Client: The target is Actin-related protein 2/3 complex subunit 5, from Chromadorea: MSKNMQNTSYRKLDVDSFDPEQYDENDETVDTPGLGPDERAVQGFLSSNRLEDALHAALLSPPLKTKDQNVKDRATQLVTKVLQSFKNAEIEATVQKLSIEESDILMKYVYKSMEIGADAAVCQSLLAWHAQLVAKFGHGAIMRVFSGRQRL

The starting nanobody, numbered sequentially along its chain, is: QVQLQESGGGLVQAGGSLRLSCAASGRTSGINYMGWFRQAPGKEREFVAAVYRSGDYTYNADSVKGRFTISRDNAKNTVSLQMNSLKPEDTAVYYCAALRRELDTGEQTMYWGQGTQVTVSS

Backbone model:
């Protein structure tokens, strides 16, 4: 059953039960696989204290279609590192600048990073970001995540 | 200031169940997430589960998916963790946590309980 709008239509979602699925190998689109963000570009922005630029760069080329779990895990670790670089007071303003597409990608990384079992300091950061993403983008962000079967 | 009080820990045989509960008091408006972390001897404190204030969004670590269920009662400011199919590796001190957002500044602070011991014997 498809997920519905706010309060009246949505039930408690168990986003942790997403299963990776094999995708159809009829693949006219395979020529542009996302293999993760450019790690050197992201690190360069971080070392220059350009945190918003680092985040935008980290959200590029999410490795959603690859089966290579090492690629997925490295991307998740990099995004998580960028998220931790923000002070909690900066998170709300930064989320206001994200596009809907960027917020959907970020939401997937947050879910994956928490599933890996991050330590308490990392999870505090992840939950702070998630709270602001939900506050701005609401139930629609959740519905978009469920309509896609690609996982990090 | 938020105060968190856990209950429900104890000794249980492998395969058994326990239900943890945590009550929040004090400045509870603005608590966006409540959840559970655990720390086994010699290990870092790790995430177990969390639930958003609406009750609609839950997270579970991979190690507990399918076995643990988190729920929240906002009228009582409590969060509960139903732990089924317990394994010896679930043995840890379990800490309640709450993430509260300060309305005026947007600052988000994590508050912790004192912890409750869960021991799973084989």
């Amino acid at each position: 059953m498809s997920k519905n709008m706010q309060n009246t239509s949505y039930r408690k979602l168990d986003v942790d039960s997403f299963d990776p699925e094999q995708y159809d190998e009829n693949d006219e689109t395979v020529d542009t696989p996302g293999l993760g963000p450019d790690e050197r570009a992201v690190q360069g922005f971080l070392s220059s204290n350009r945190l918003e630029d680092a985040l935008h760069a980290a959200l590029l080329s999410p490795p959603l279609k690859t089966k290579d779990q090492n690629v997925k895990d490295r991307a998740t670790q990099l995004v998580t590192k960028v998220l931790q670089s923000f002070k909690n007071a900066e998170i709300e303003a930064t989320v206001q600048k994200l596009s809907i597409e960027e917020s959907d990608i970020l939401m997937k990384y947050v879910y994956k990073s928490m599933e890996i079992g991050a330590d308490a300091a990392v999870c505090q950061s992840l939950l702070a970001w998630h709270a602001q993403l939900v506050a701005k983008f609401g139930h629609g962000a959740i519905m978009r995540v469920f309509s896609g079967r690609q996982r990090l | 200031q938020v105060q968190l009080q856990e209950s429900g820990g104890g000794l249980v045989q492998a395969g058994g169940s326990l239900r943890l509960s945590c009550a929040a008091s004090g400045r509870t408006s603005g608590i966006n997430y409540m959840g559970w972390f655990r720390q086994a001897p010699g290990k870092e404190r790790e995430f177990v589960a969390a639930v958003y204030r609406s009750g609609d969004y839950t997270y579970n670590a991979d190690s507990v998916k399918g076995r643990f269920t988190i729920s929240r009662d906002n009228a009582k400011n409590t969060v509960s963790l139903q732990m089924n199919s317990l394994k010896p590796e679930d043995t840890a001190v379990y800490y309640c946590a709450a993430l509260r957002r300060e309305l005026d500044t947007g600052e988000q602070t994590m508050y912790w309980g004192q912890g409750t011991q869960v021991t799973v014997s084989s």

Where do they meet?

Consultant: On a mostly helical surface that includes target Y111, M114, Q124, L127, A128, H130 and A131. All three CDRs take part, along with framework residues such as the nanobody's F37, F47 and W112. Every structure and binding change here comes from a model's prediction of the interface, not from measurement.

Client: The first trial is Y57→F in CDR2, where the tyrosine rests against target I142. What happens?

Consultant: Predicted binding is essentially unchanged. F57 has no stable contact, which suggests that neither ring contributes much here. The start remains the working design.

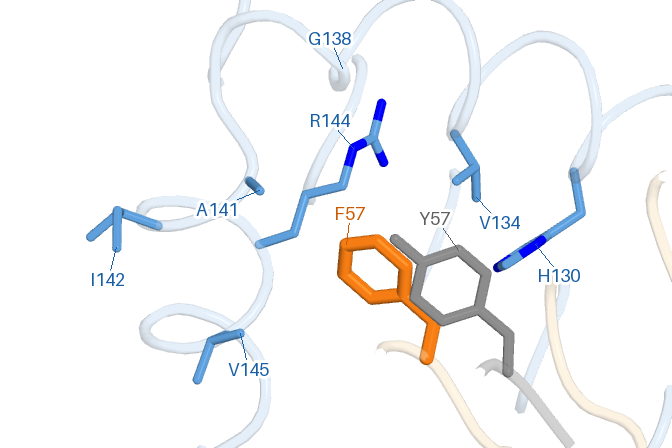
Y57→F near target V134 and I142, with the old side chain gray, the new one orange and target residues blue. These views use one predicted model apiece and draw its polar contacts as dashes; a bond that most other predictions lack is treated as absent in the text.

Client: And N32→D in CDR1? The asparagine touches target A131.

Consultant: Again there is no clear predicted change, so it is not kept. D32 still touches A131. Elsewhere, the nanobody's Q108 picks up target Q132, while other polar links disappear, including R101's salt bridge to target E92. These shifts may offset each other.

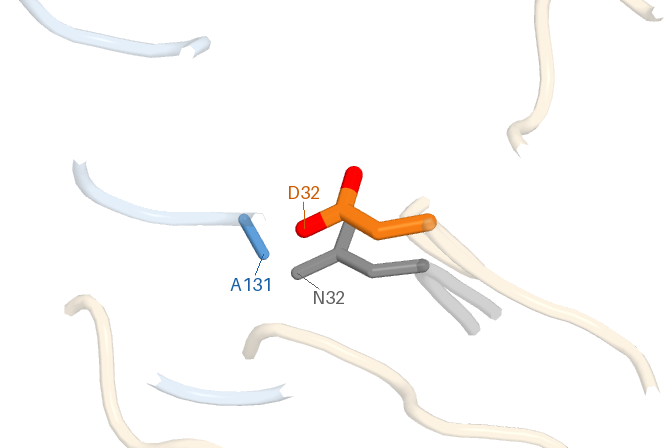
N32→D beside target A131.

Client: What about S54→N, at a CDR2 serine with no regular target contact?

Consultant: That is a predicted loss, and it is dropped. The model cannot place the variant reliably, and the serine's contacts offer no explanation.

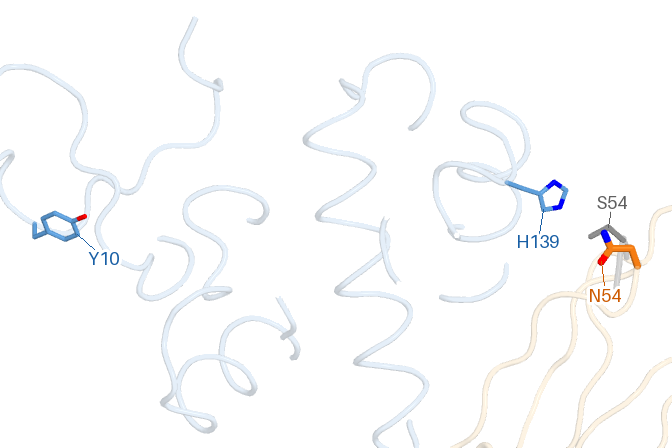
S54→N with target Y10 and H139.

Client: T58 in CDR2 also lacks a lasting contact. How does T58→G fare?

Consultant: It comes out about level in the prediction. Glycine makes no contact either, so this side chain seems dispensable, but the working design stays as it is.

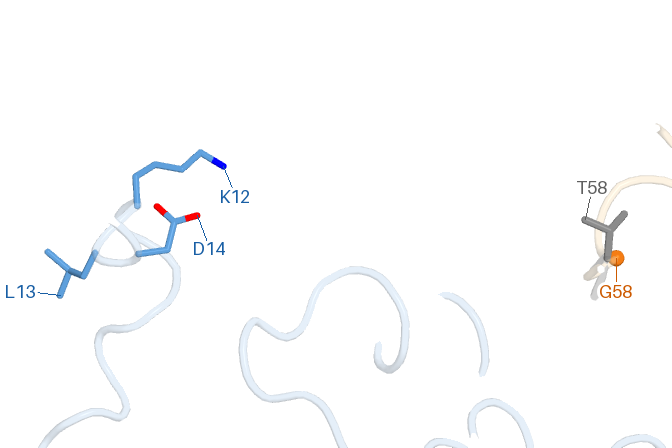
T58→G with target K12, L13 and D14.

Client: Next is Y33→V + D56→M + Y59→F. In CDR1, Y33 lies against target L127, H130 and A131. In CDR2, D56 has no consistent partner, while Y59 meets target Y111, M114 and H130. Both tyrosines hydrogen-bond to H130.

Consultant: The combination is a poorer predicted binder and is set aside. Its placement is uncertain. Removing one ring and both bonds to H130 could be costly, but this trial cannot single out any one mutation.

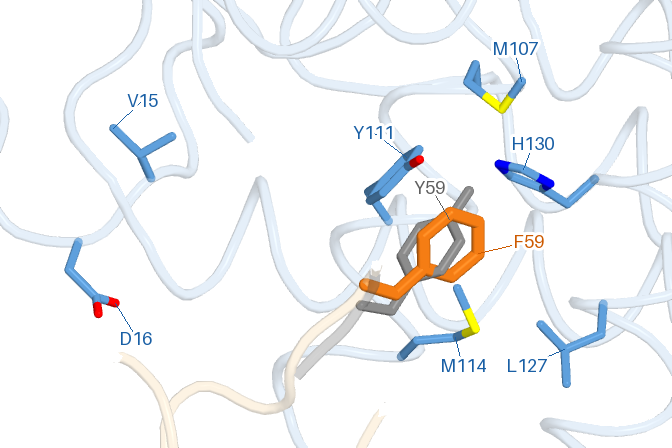
Y59→F, one of the three mutations, near target Y111, M114, L127 and H130.

Client: What does Y57→I do to the tyrosine's contact with target I142?

Consultant: It brings a predicted gain and becomes the working design. I57 also packs against I142. A compact aliphatic side chain probably fits that nonpolar neighbor better than either aromatic ring.

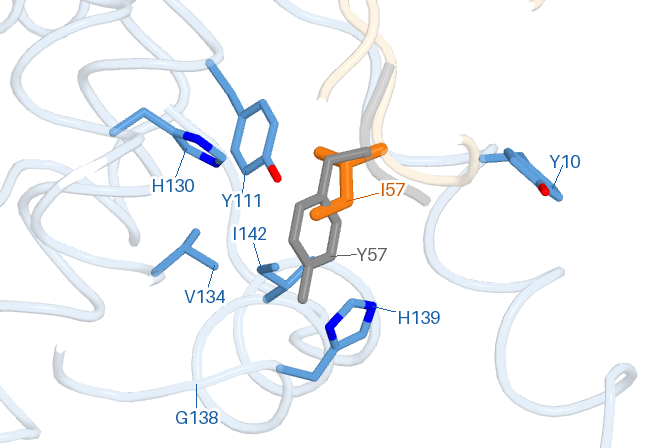
Y57→I among target V134, H139 and I142.

Client: Then I57→G, removing the side chain that meets target I142?

Consultant: A predicted loss follows, with no dependable binding arrangement. Glycine offers nothing to pack with and may also loosen the loop. I57 stays.

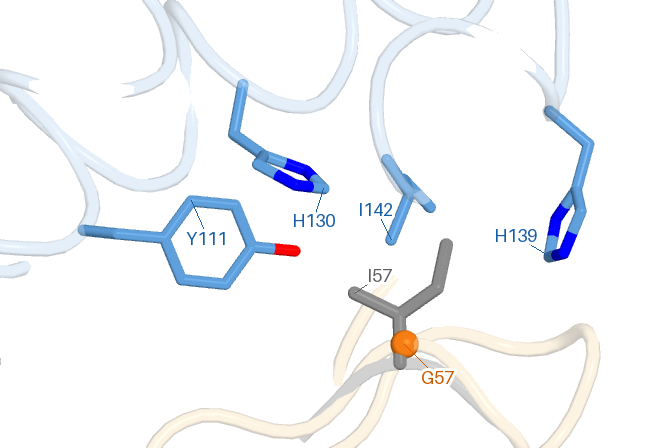
I57→G with target H139 and I142.

Client: In CDR3, M110 leans on target Q124. What of M110→V?

Consultant: The predicted loss is large, so methionine is retained. No reliable complex emerges. Valine, shorter and branched near the backbone, may be unable to reach across Q124.

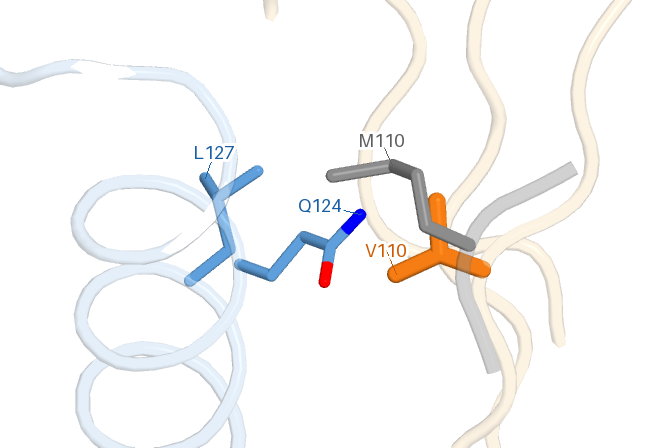
M110→V near target Q124 and L127.

Client: How about Y33→N? In the working design, that ring covers target L127 and H130 and hydrogen-bonds to H130.

Consultant: This is a poorer predicted binder, and Y33 stays. N33 touches L127 and bonds to its backbone, but loses H130. The nanobody's Y52 and I57 gain contacts with target H130 and H139 respectively, apparently too little to replace the ring. That also fits the earlier combination containing V33.

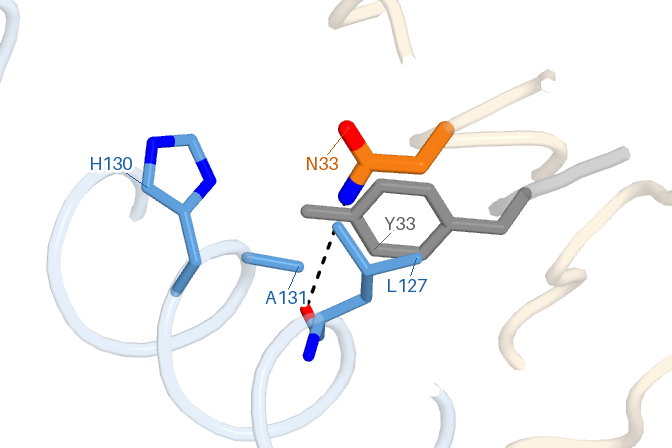
Y33→N facing target L127, H130 and A131.

Client: Q108 in CDR3 sits against target A128 and hydrogen-bonds to its backbone, while its own backbone bonds to target N88. What happens with Q108→M?

Consultant: A large predicted loss rules it out. The model finds no convincing placement. Methionine gives up the amide's hydrogen bond, and its flexible chain perhaps supplies too little packing in return.

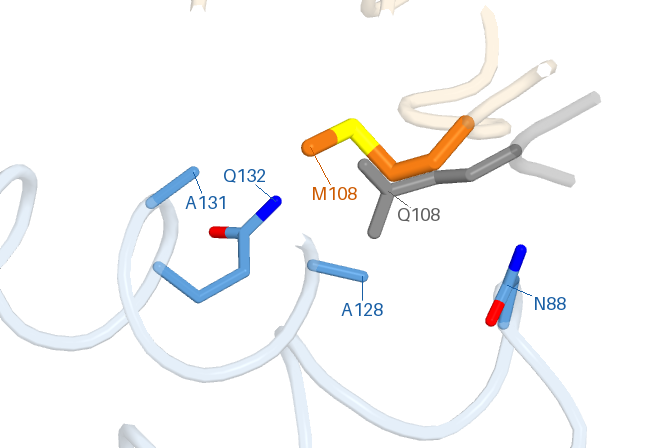
Q108→M with target N88, A128, A131 and Q132.

Client: And Y59→F alone? The tyrosine now contacts target Y111, M114, L127 and H130, with a hydrogen bond to H130.

Consultant: It is a better predicted binder and takes over as the working design. F59 keeps those neighbors without the hydrogen bond, and the nanobody's I57 adds target H139. This largely nonpolar pocket seems to suit a ring without a hydroxyl. The earlier combination's loss therefore probably involves V33 or M56.

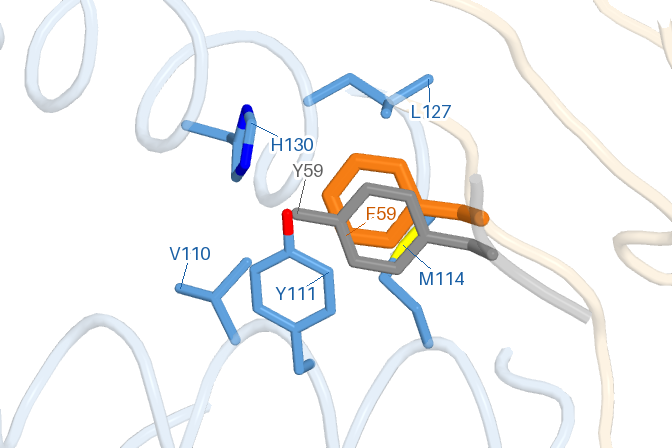
Y59→F among target Y111, M114, L127 and H130.

Client: I57 now reaches target V134, H139 and I142. What about I57→L?

Consultant: The prediction is about even, so isoleucine remains. L57 holds H139 and I142 but not V134. An aliphatic side chain of this size seems to matter more than where it branches.

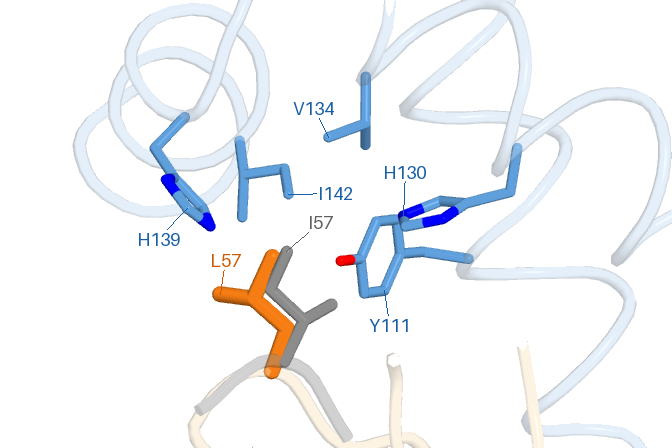
I57→L near target V134, H139 and I142.

Client: What does Q108→F give? The glutamine packs against target N88 and A128, with the same hydrogen bonds as before.

Consultant: A large predicted gain, making this the working design. F108 loses the bond to A128 but packs on N88, A128 and A131, and its backbone bonds to N88 and target Q124. The nanobody's Y33 adds bonds to the target backbone at L127 and A131, and its L99 gains Q124, while its N32 and R45 lose contacts. Given methionine's result, hydrophobicity alone seems insufficient. A broad, rigid ring probably sits well over the small alanines.

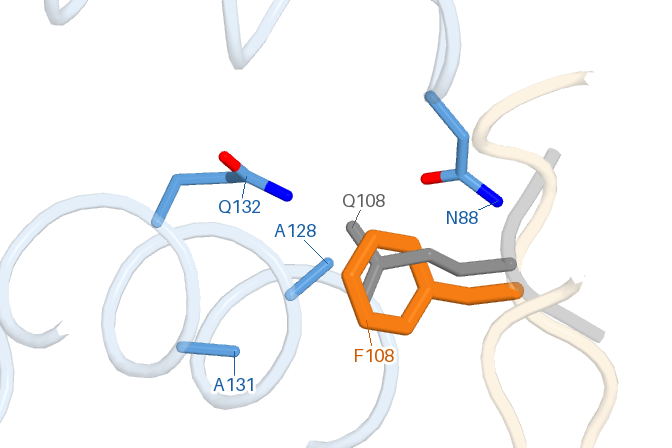
Q108→F with target N88, A128, A131 and Q132.

Client: And L99→R in CDR3, where leucine packs against target Q124 and L127?

Consultant: That variant is a far poorer predicted binder and is discarded. It has no trustworthy placement. Arginine would likely bury a long, charged side chain with no acidic partner close by.

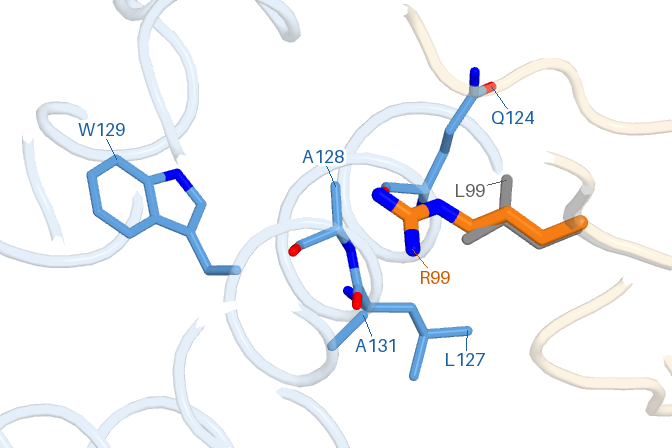
L99→R, overlaid on the working design's pose, near target Q124, L127 and A128.

Client: Then comes N32→Q + R101→L + E107→D. N32 only grazes target A131. In CDR3, R101 forms a salt bridge with target E92, and E107 brushes target N88 and A89.

Consultant: Together they give a predicted gain and are carried forward. Q32 has no persistent contact, L101 just brushes target Q132, and D107 stays marginally in touch with N88 and A89. The salt bridge appears dispensable, but these contacts do not explain the gain, and no single mutation can be credited.

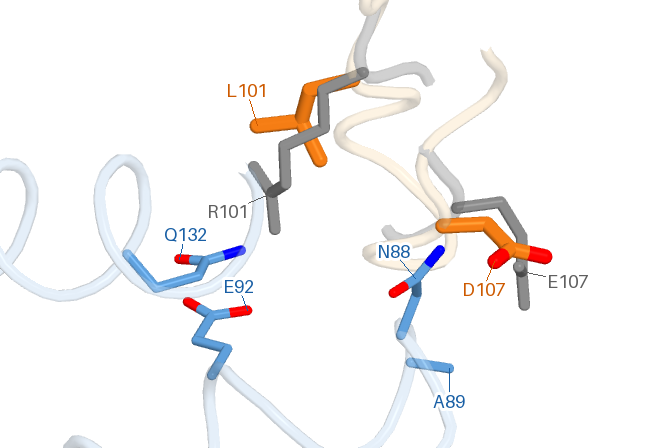
R101→L and E107→D with target N88, A89, E92 and Q132.

Client: Which design is best overall?

Consultant: That one, carrying N32→Q + Y57→I + Y59→F + R101→L + E107→D + Q108→F. It is a far better predicted binder than the start, with a confidently modelled interface.

Its sequence is: QVQLQESGGGLVQAGGSLRLSCAASGRTSGIQYMGWFRQAPGKEREFVAAVYRSGDITFNADSVKGRFTISRDNAKNTVSLQMNSLKPEDTAVYYCAALRLELDTGDFTMYWGQGTQVTVSS

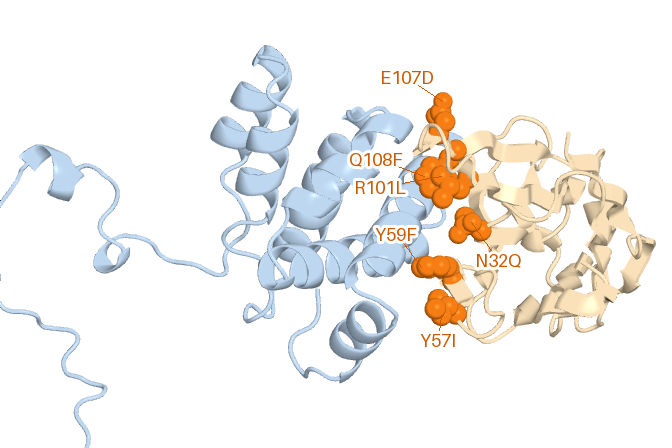
The final complex, with the target pale blue, the nanobody pale orange and side chains that differ from the start as orange spheres.

Client: So what does this target want from a binder?

Consultant: The predictions favor well-shaped, mostly nonpolar packing around target L127, A128, H130 and A131. On the nanobody, that means phenylalanine at 108 over the alanines, phenylalanine at 59 against target Y111 and M114, and tyrosine at 33 for both packing and hydrogen bonds. Position 57 suits isoleucine or leucine beside target I142, while L99 and M110 cover target Q124.

The framework supplies further contacts that no trial tests: F37, F47 and W112 around target A120 and C123, and K65's salt bridge to target E115. The predictions argue against small side chains at 33, glycine at 57, valine at 110, arginine at 99, methionine at 108 and asparagine at 54.